# Single mutations in a minibinder designed against ZapE

## The target and its site

The target is ZapE, a cell division protein from Gammaproteobacteria; the sequence used may represent one domain of it.

Target sequence: MYLHPIDSTTDQKLKQNFADLAPDQRVMETDAVLTILDRELRVKRMAEDVVWFEFKELCGGPRSAFDYVEIAKLFHAIILSDVPAMDDLHNDQARRFISLIDEFYDRRVKLIVAAAVEVSAIYAGQQLAFEFERTQSRLIEMQSHNYLCREHLA

Starting 82-residue minibinder: SRVAEEIERLLAQGAEGVEDGRFFALDRLAYLFVRLREELSGEEAERYRERILELLREFREKHPGDAAADLDIIEAKLREPR

A model of the two together, with the target as the first chain:
Amino acid sequence: MYLHPIDSTTDQKLKQNFADLAPDQRVMETDAVLTILDRELRVKRMAEDVVWFEFKELCGGPRSAFDYVEIAKLFHAIILSDVPAMDDLHNDQARRFISLIDEFYDRRVKLIVAAAVEVSAIYAGQQLAFEFERTQSRLIEMQSHNYLCREHLA
Amino acid sequence: SRVAEEIERLLAQGAEGVEDGRFFALDRLAYLFVRLREELSGEEAERYRERILELLREFREKHPGDAAADLDIIEAKLREPR
Repeated sequence: MYLHPIDSTTDQKLKQNFADLAPDQRVMETDAVLTILDRELRVKRMAEDVVWFEFKELCGGPRSAFDYVEIAKLFHAIILSDVPAMDDLHNDQARRFISLIDEFYDRRVKLIVAAAVEVSAIYAGQQLAFEFERTQSRLIEMQSHNYLCREHLA
Repeated sequence: SRVAEEIERLLAQGAEGVEDGRFFALDRLAYLFVRLREELSGEEAERYRERILELLREFREKHPGDAAADLDIIEAKLREPR
């Protein structure tokens, strides 16, 4: 699922999607801390194999493929909220997002995205335009029935 | 071997990444090397590790300040024992 634009209904839709993926609310943690490779990440919600991150926690600071792969191993489904539109002023964040999508896709993570803009408009810069074509294609494929029927690769 | 051939391919892509200023080519190279090195001799793994570290140094020289903190993360992973 890819939600855009972010509006007053988005938060409730994401909460509902989390509940559908992790129905036992007794084991859900809210506003928790997850440690990945000795670095702390804040999560909006977390259950055994489902997690909800804001974009800035995953892509707003230094990260590597090692981080995204570890996250992709632990969670079969991930909600990523507040994904901004990016251009050449945000190329560090865009690089991290490209890596995030690559690693989640490779492990068949079920990804729910809430973004400011439609998938074709996420990146408007020049420096990473070529790389972002693959990322866009993967985001679209990740919404498809065929992708969603695949088993997660822990 | 197939592992060595794969690492050579990733090294070539990493070198192109250094030329073009593309950090994620180095990121993927480092990640896959750490996974694949278990199938190499210790001597082979050390030679490839040194070549990757050289690419990181070249990237820092050619693109000062670019991805500096992200490069520190992958360098630390490369320096961890197997």

The site on ZapE includes a loop carrying Pro62, Arg63 and Ser64, the helix that follows with Ala65 and Phe66, and a helical stretch bearing Asp92, Arg95, Arg96 and Glu103. Leu37 and Arg39 also border it. The binder faces this surface mainly with helices 2 and 4.

Nothing here is measured in the laboratory: structures and outcomes alike are computed predictions. Each step makes one mutation in the parent, meaning the best design so far, and compares the two.

## Step 1: D27G

Asp27, in binder helix 2, lies against target Ser64 and Ala65 and hydrogen-bonds to the Ala65 backbone. The prediction flags D27G as probably much looser in binding than the parent, and it is discarded. The variant has no reliable pose. Glycine removes the hydrogen-bonding side chain and tends to destabilize helices, and either could contribute.

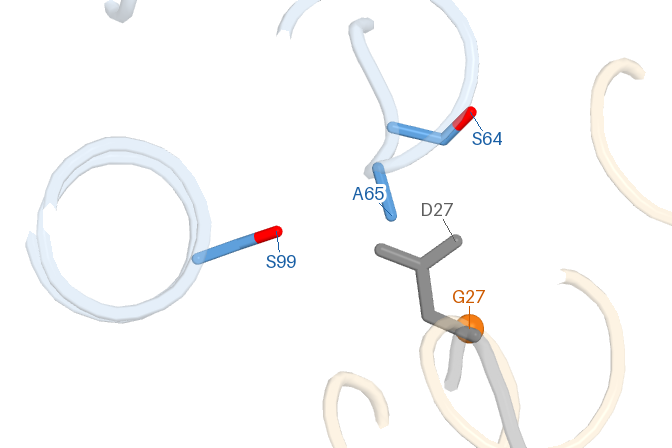
D27G near target Ser64 and Ala65, with the old side chain in gray, the new residue in orange and target residues in blue. Only one of the repeated predictions is pictured each time, with dashes for its possible hydrogen bonds; a bond that most other predictions lack is treated as absent in the text.

## Step 2: F23V

Phe23, also in binder helix 2, rests against target Arg95. As a variant of the parent, F23V is predicted to be a far weaker binder and is not kept. No dependable complex emerges. Valine probably lacks the reach and the flat surface that an aromatic ring offers to this arginine-rich region.

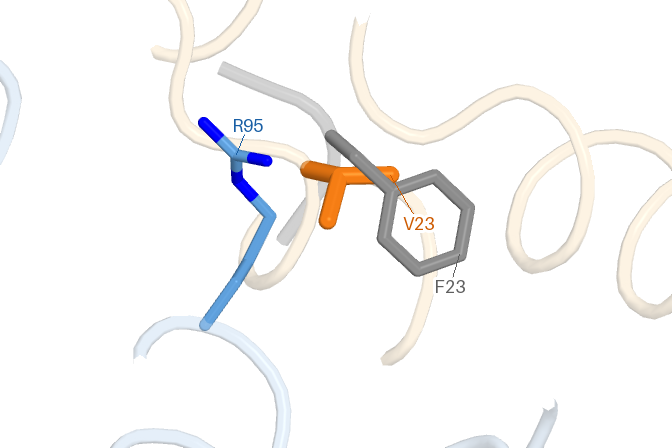
F23V beside target Arg95.

## Step 3: V34A

Val34, farther along binder helix 2, contacts target Phe66. After V34A, the binder is expected to hold the target about as tightly as before, so the parent stays. Alanine still reaches Phe66, which suggests that a methyl group is enough here. Elsewhere, binder Asp66 gains a salt bridge to target Arg95, and binder Ile73 loses contact with target Arg63.

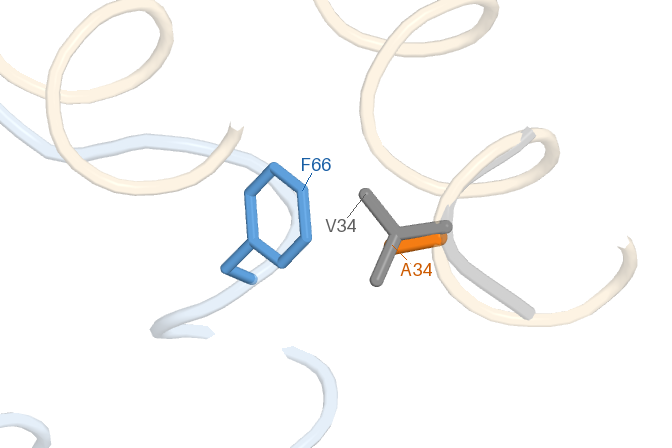
V34A beside target Phe66.

## Step 4: D70R

Asp70, in binder helix 4, touches target Pro62, hydrogen-bonds to the Arg63 backbone and forms a salt bridge with Arg96. D70R registers as probably binding far more loosely than the parent and is dropped. Its placement on the target is uncertain. The likely problem is a long, positive side chain placed close to target arginines.

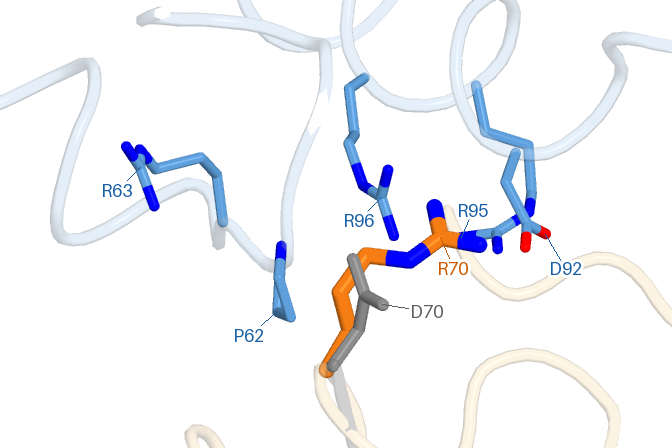
D70R laid onto the parent's pose, with target Pro62, Arg63, Arg95 and Arg96.

## Step 5: D70K

Lysine now replaces the same binder aspartate, the partner of target Pro62, Arg63 and Arg96. The D70K variant is a much weaker binder than the parent in the prediction, and it is set aside. It too lacks a trustworthy pose. The agreement between lysine and arginine suggests that positive charge, length or both suit this position poorly.

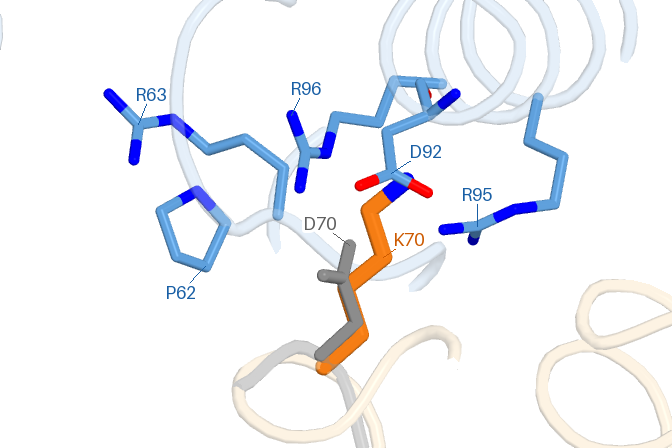
D70K laid onto the parent's pose, with target Pro62, Arg63, Arg95 and Arg96.

## Step 6: I73G

Ile73, in binder helix 4, sits against target Arg39, Pro62 and Arg63. With I73G, the predicted hold on the target is far looser than the parent's, and the mutation is rejected. No well-defined binding arrangement is found. Glycine presumably leaves a gap where the side chain met the target, and it may also loosen the helix.

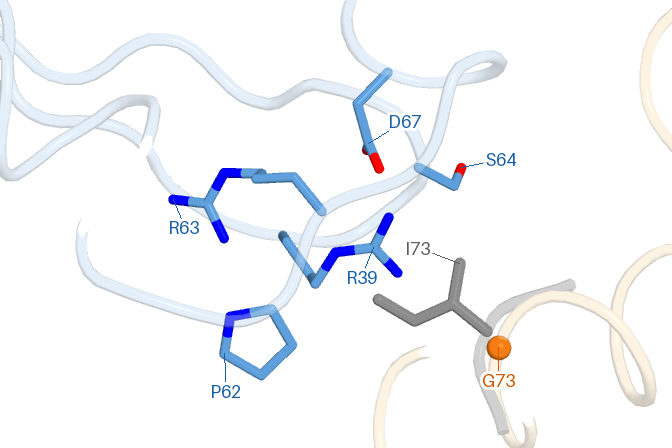
I73G laid onto the parent's pose, with target Arg39, Pro62 and Arg63.

## Step 7: D27L

Leucine replaces binder Asp27, which contacts target Ser64 and hydrogen-bonds to the Ala65 backbone. The calculation marks D27L as probably much looser than the parent, which is retained. The variant's pose is unreliable. Leucine is close to aspartate in size and favors helices, so this result and D27G together point to the polar carboxylate as the important feature. Backbone NH groups at the start of a helix, where target Ala65 sits, are natural partners for it.

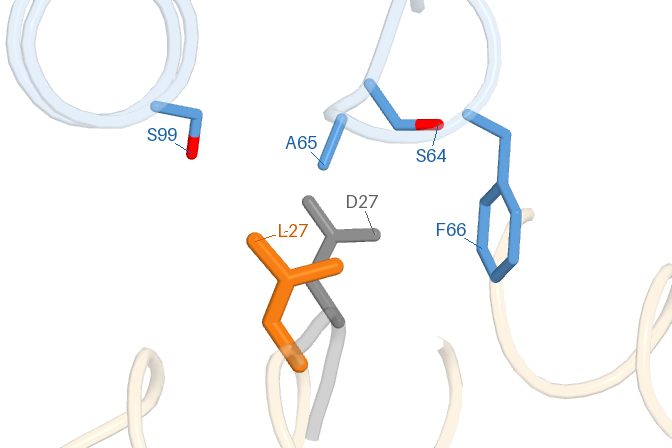
D27L near target Ser64, Ala65 and Phe66.

## Step 8: V34I

This mutation adds one carbon to binder Val34, the neighbor of target Phe66. Relative to the parent, V34I is computed to be a weaker binder and goes no further. The prediction cannot place it with confidence. Isoleucine may fit awkwardly, but the contacts do not explain why so modest a change matters.

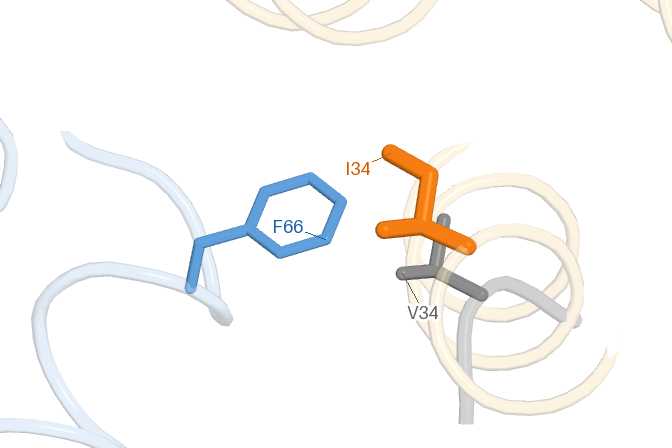
V34I beside target Phe66.

## Step 9: A67G

Ala67 lies in the binder loop before helix 4 and only grazes target Arg95. After A67G, the modelled binder holds the target more loosely than the parent does, so alanine stays. The variant has no settled pose. Such a marginal contact hardly accounts for the result; glycine may instead make the loop too flexible to position helix 4.

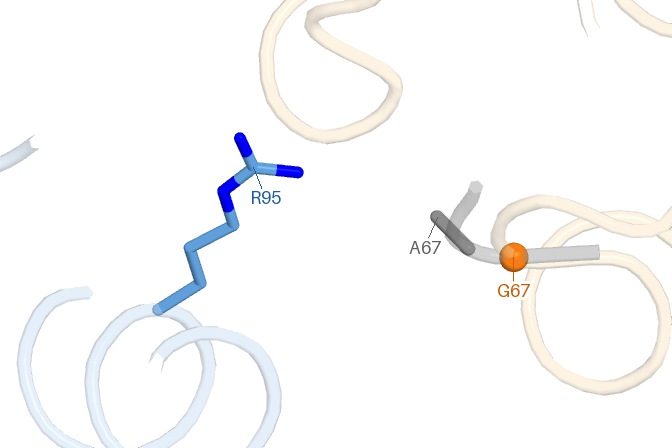
A67G near target Arg95.

## Step 10: V34Y

A large aromatic side chain replaces binder Val34 next to target Phe66. V34Y comes out as probably indistinguishable from the parent in binding and is not adopted. Tyrosine keeps the Phe66 contact and finds no new partner. Since both alanine and tyrosine are tolerated, size alone cannot explain the isoleucine result.

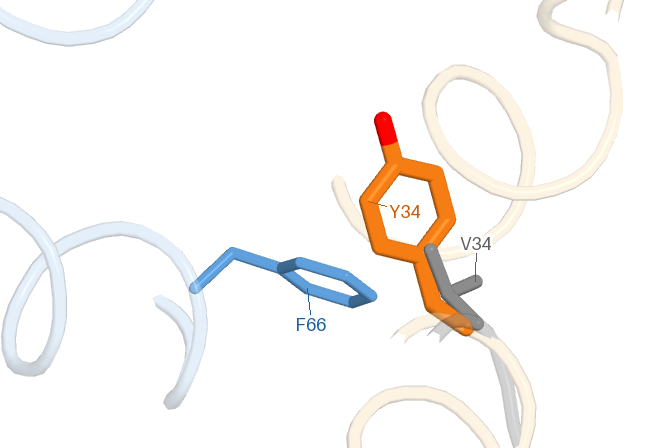
V34Y beside target Phe66.

## Step 11: D70V

Valine replaces binder Asp70, which contacts target Pro62, hydrogen-bonds to the Arg63 backbone and pairs with Arg96. As a variant of the parent, D70V is predicted to be a stronger binder, and it becomes the new parent.

Val70 gives up both polar interactions and nestles against target Pro62, Arg63 and Ser64 as the pose shifts. Binder Phe23 now reaches target Pro62, Phe24 meets Arg95, and Asp27 gains a hydrogen bond to Ser64. Binder Arg22 loses its salt bridge to target Glu131, Asp27 no longer packs against Ala65, and Ala30 leaves Phe66.

The Arg96 salt bridge is evidently dispensable, so its loss alone is unlikely to explain D70R and D70K. A compact, neutral side chain probably fits this loop without the cost of burying a charge, although the benefit may be spread across the rearranged interface.

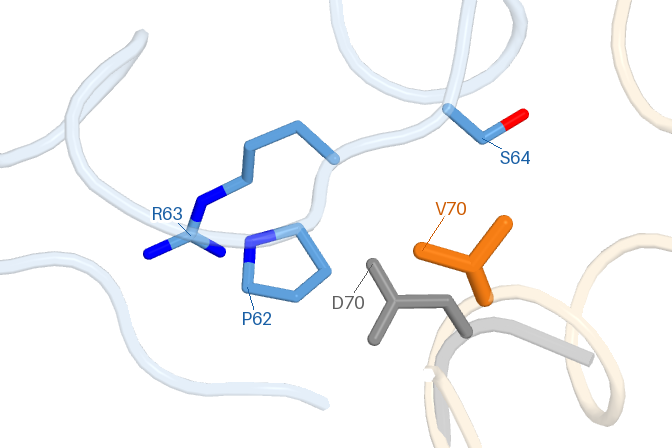
D70V with target Pro62, Arg63 and Ser64, the earlier binder laid onto the variant's pose.

## Step 12: R22A

In the current parent, Arg22, in the binder loop before helix 2, forms a salt bridge with target Asp92. After R22A, the binder is expected to grip the target more tightly than the parent does, and the mutation is carried forward.

Ala22 makes no persistent target contact. Contacts also disappear between binder Phe23 and target Pro62, binder Ala69 and target Arg39, and binder Ile73 and target Phe66. These losses do not explain the gain. One possibility is that removing a positive charge eases the approach to target Arg95 and Arg96.

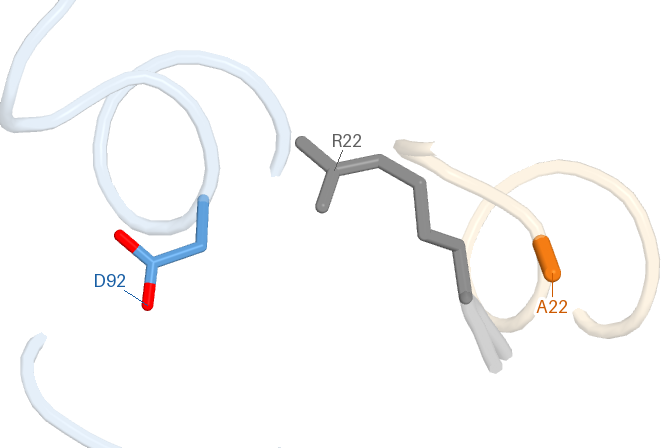
R22A near target Asp92.

## Step 13: F23Y

Binder Phe23 now makes only a glancing contact with target Arg63. The prediction flags F23Y as probably much tighter in binding than the parent, and this variant takes over as parent.

Tyr23 lies against target Pro62 and hydrogen-bonds to both the Arg63 backbone and Arg96. Binder Ala69 regains target Arg39, while binder Ile73 picks up Ser64 and Phe66. The only chemical addition is a hydroxyl group, which probably anchors the ring between the target's loop and helix. Notably, it engages the polar partners that binder Asp70 had in the starting design. Valine at position 23 offers neither the ring nor the hydroxyl.

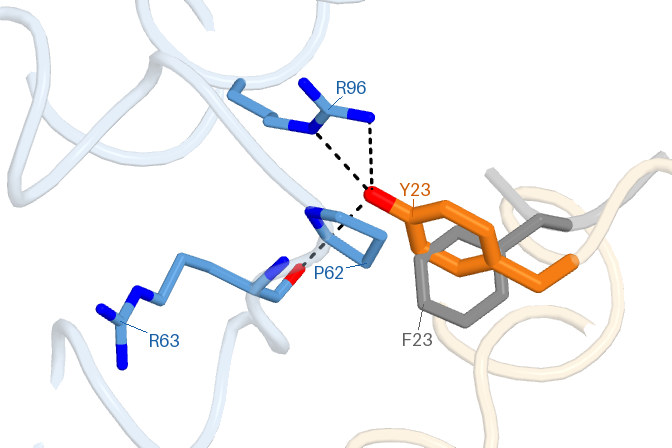
F23Y with target Pro62, Arg63 and Arg96.

## Step 14: I73E

Binder Ile73 now contacts target Leu37, Ser64 and Phe66. The I73E variant is computed to bind about as well as the parent, which remains in place. Glu73 keeps the Leu37 contact and lies along target Arg39, forming a salt bridge with it. It also gives up Ser64 and Phe66 and approaches the like-charged target Asp67. These gains and costs plausibly cancel.

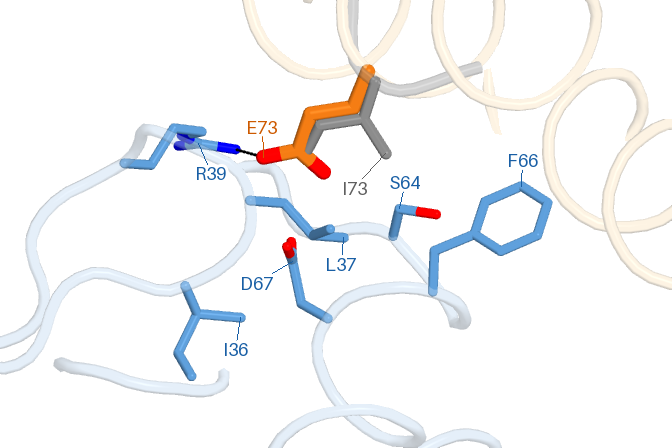
I73E with target Leu37, Arg39, Ser64, Phe66 and Asp67.

## Step 15: I73N

Asparagine replaces the same binder isoleucine, next to target Leu37, Ser64 and Phe66. With I73N, the modelled hold on the target is looser than the parent's, and isoleucine is kept.

Asn73 hydrogen-bonds to the target Leu37 backbone but loses the isoleucine's packing. Binder Ile74 gains contact with target Phe66, and binder Val70 loses Ser64. Taken with glycine and glutamate, this suggests that position 73 needs substantial packing or a compensating salt bridge, and that a hydrogen bond is not enough.

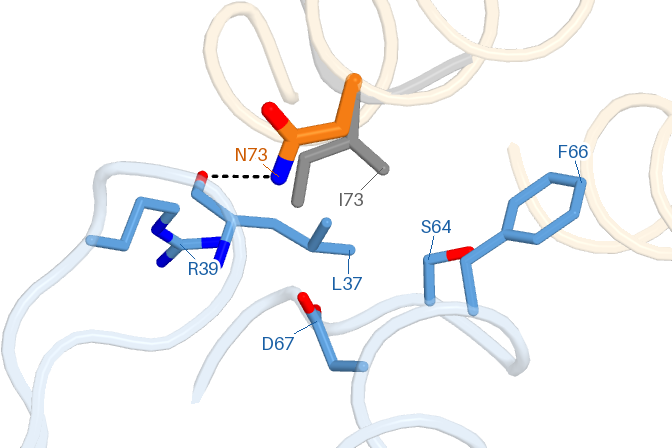
I73N with target Leu37, Ser64 and Phe66.

## Step 16: Y31M

Tyr31, in binder helix 2, covers target Ala65, Phe66, Val69 and Glu103 and hydrogen-bonds to Glu103. Y31M registers as probably no different from the parent in binding and is not carried forward.

Met31 preserves the contacts with target Ala65, Phe66 and Val69 but loses Glu103. Binder Arg35 forms a salt bridge with that glutamate instead, and binder Ala30 gains contact with target Phe66. Nonpolar coverage appears to be the main job of this position, although the new contacts may mask the loss of the hydroxyl.

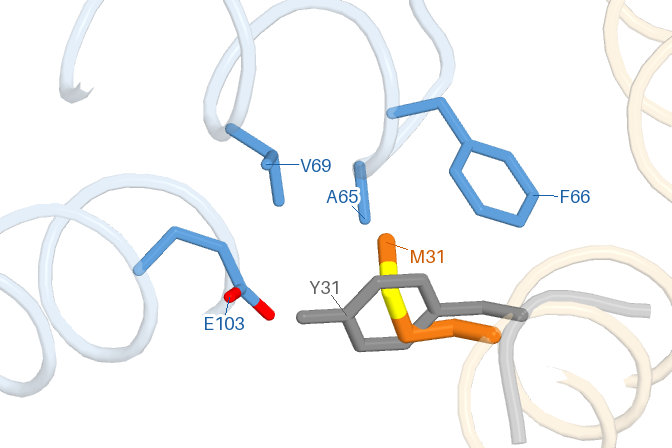
Y31M with target Ala65, Phe66, Val69 and Glu103.

## The final design

The best design is the variant from step 13, which combines D70V, R22A and F23Y. It is predicted to bind far better than the starting design, and its interface is modelled with confidence.

Final sequence: SRVAEEIERLLAQGAEGVEDGAYFALDRLAYLFVRLREELSGEEAERYRERILELLREFREKHPGDAAAVLDIIEAKLREPR

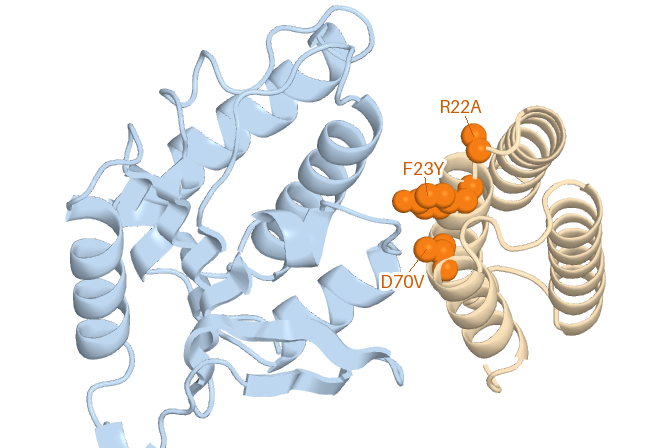
The final complex, with the target in pale blue, the binder in pale orange and the side chains that differ from the start as orange spheres.

## What ZapE wants from a binder

The predictions favor a binder that closely engages the target stretch from Pro62 to Phe66. Binder position 23 does best with tyrosine, whose ring meets Pro62 while it hydrogen-bonds to Arg96 and the Arg63 backbone. Position 27 favors aspartate, bonded to Ser64 and the Ala65 backbone. Position 70 prefers compact, nonpolar valine against the loop.

Around this core, binder position 31 accepts tyrosine or methionine over target Ala65, Phe66 and Val69. Position 73 accepts isoleucine for packing, or glutamate paired with target Arg39. Position 34 tolerates alanine, valine or tyrosine. The final model also places binder Phe24 against target Asp92, Arg95 and Arg96, and pairs binder Asp72 with target Arg39 and binder Lys77 with target Glu70, but no step tests these positions.

In the binder, the predictions argue against arginine or lysine at 70, glycine at 27, 67 or 73, leucine at 27, valine at 23, isoleucine at 34 and asparagine at 73. They also prefer alanine to arginine at 22. A modelled salt bridge is not in itself a reason to keep a residue, since predicted binding improves when those at positions 70 and 22 are removed.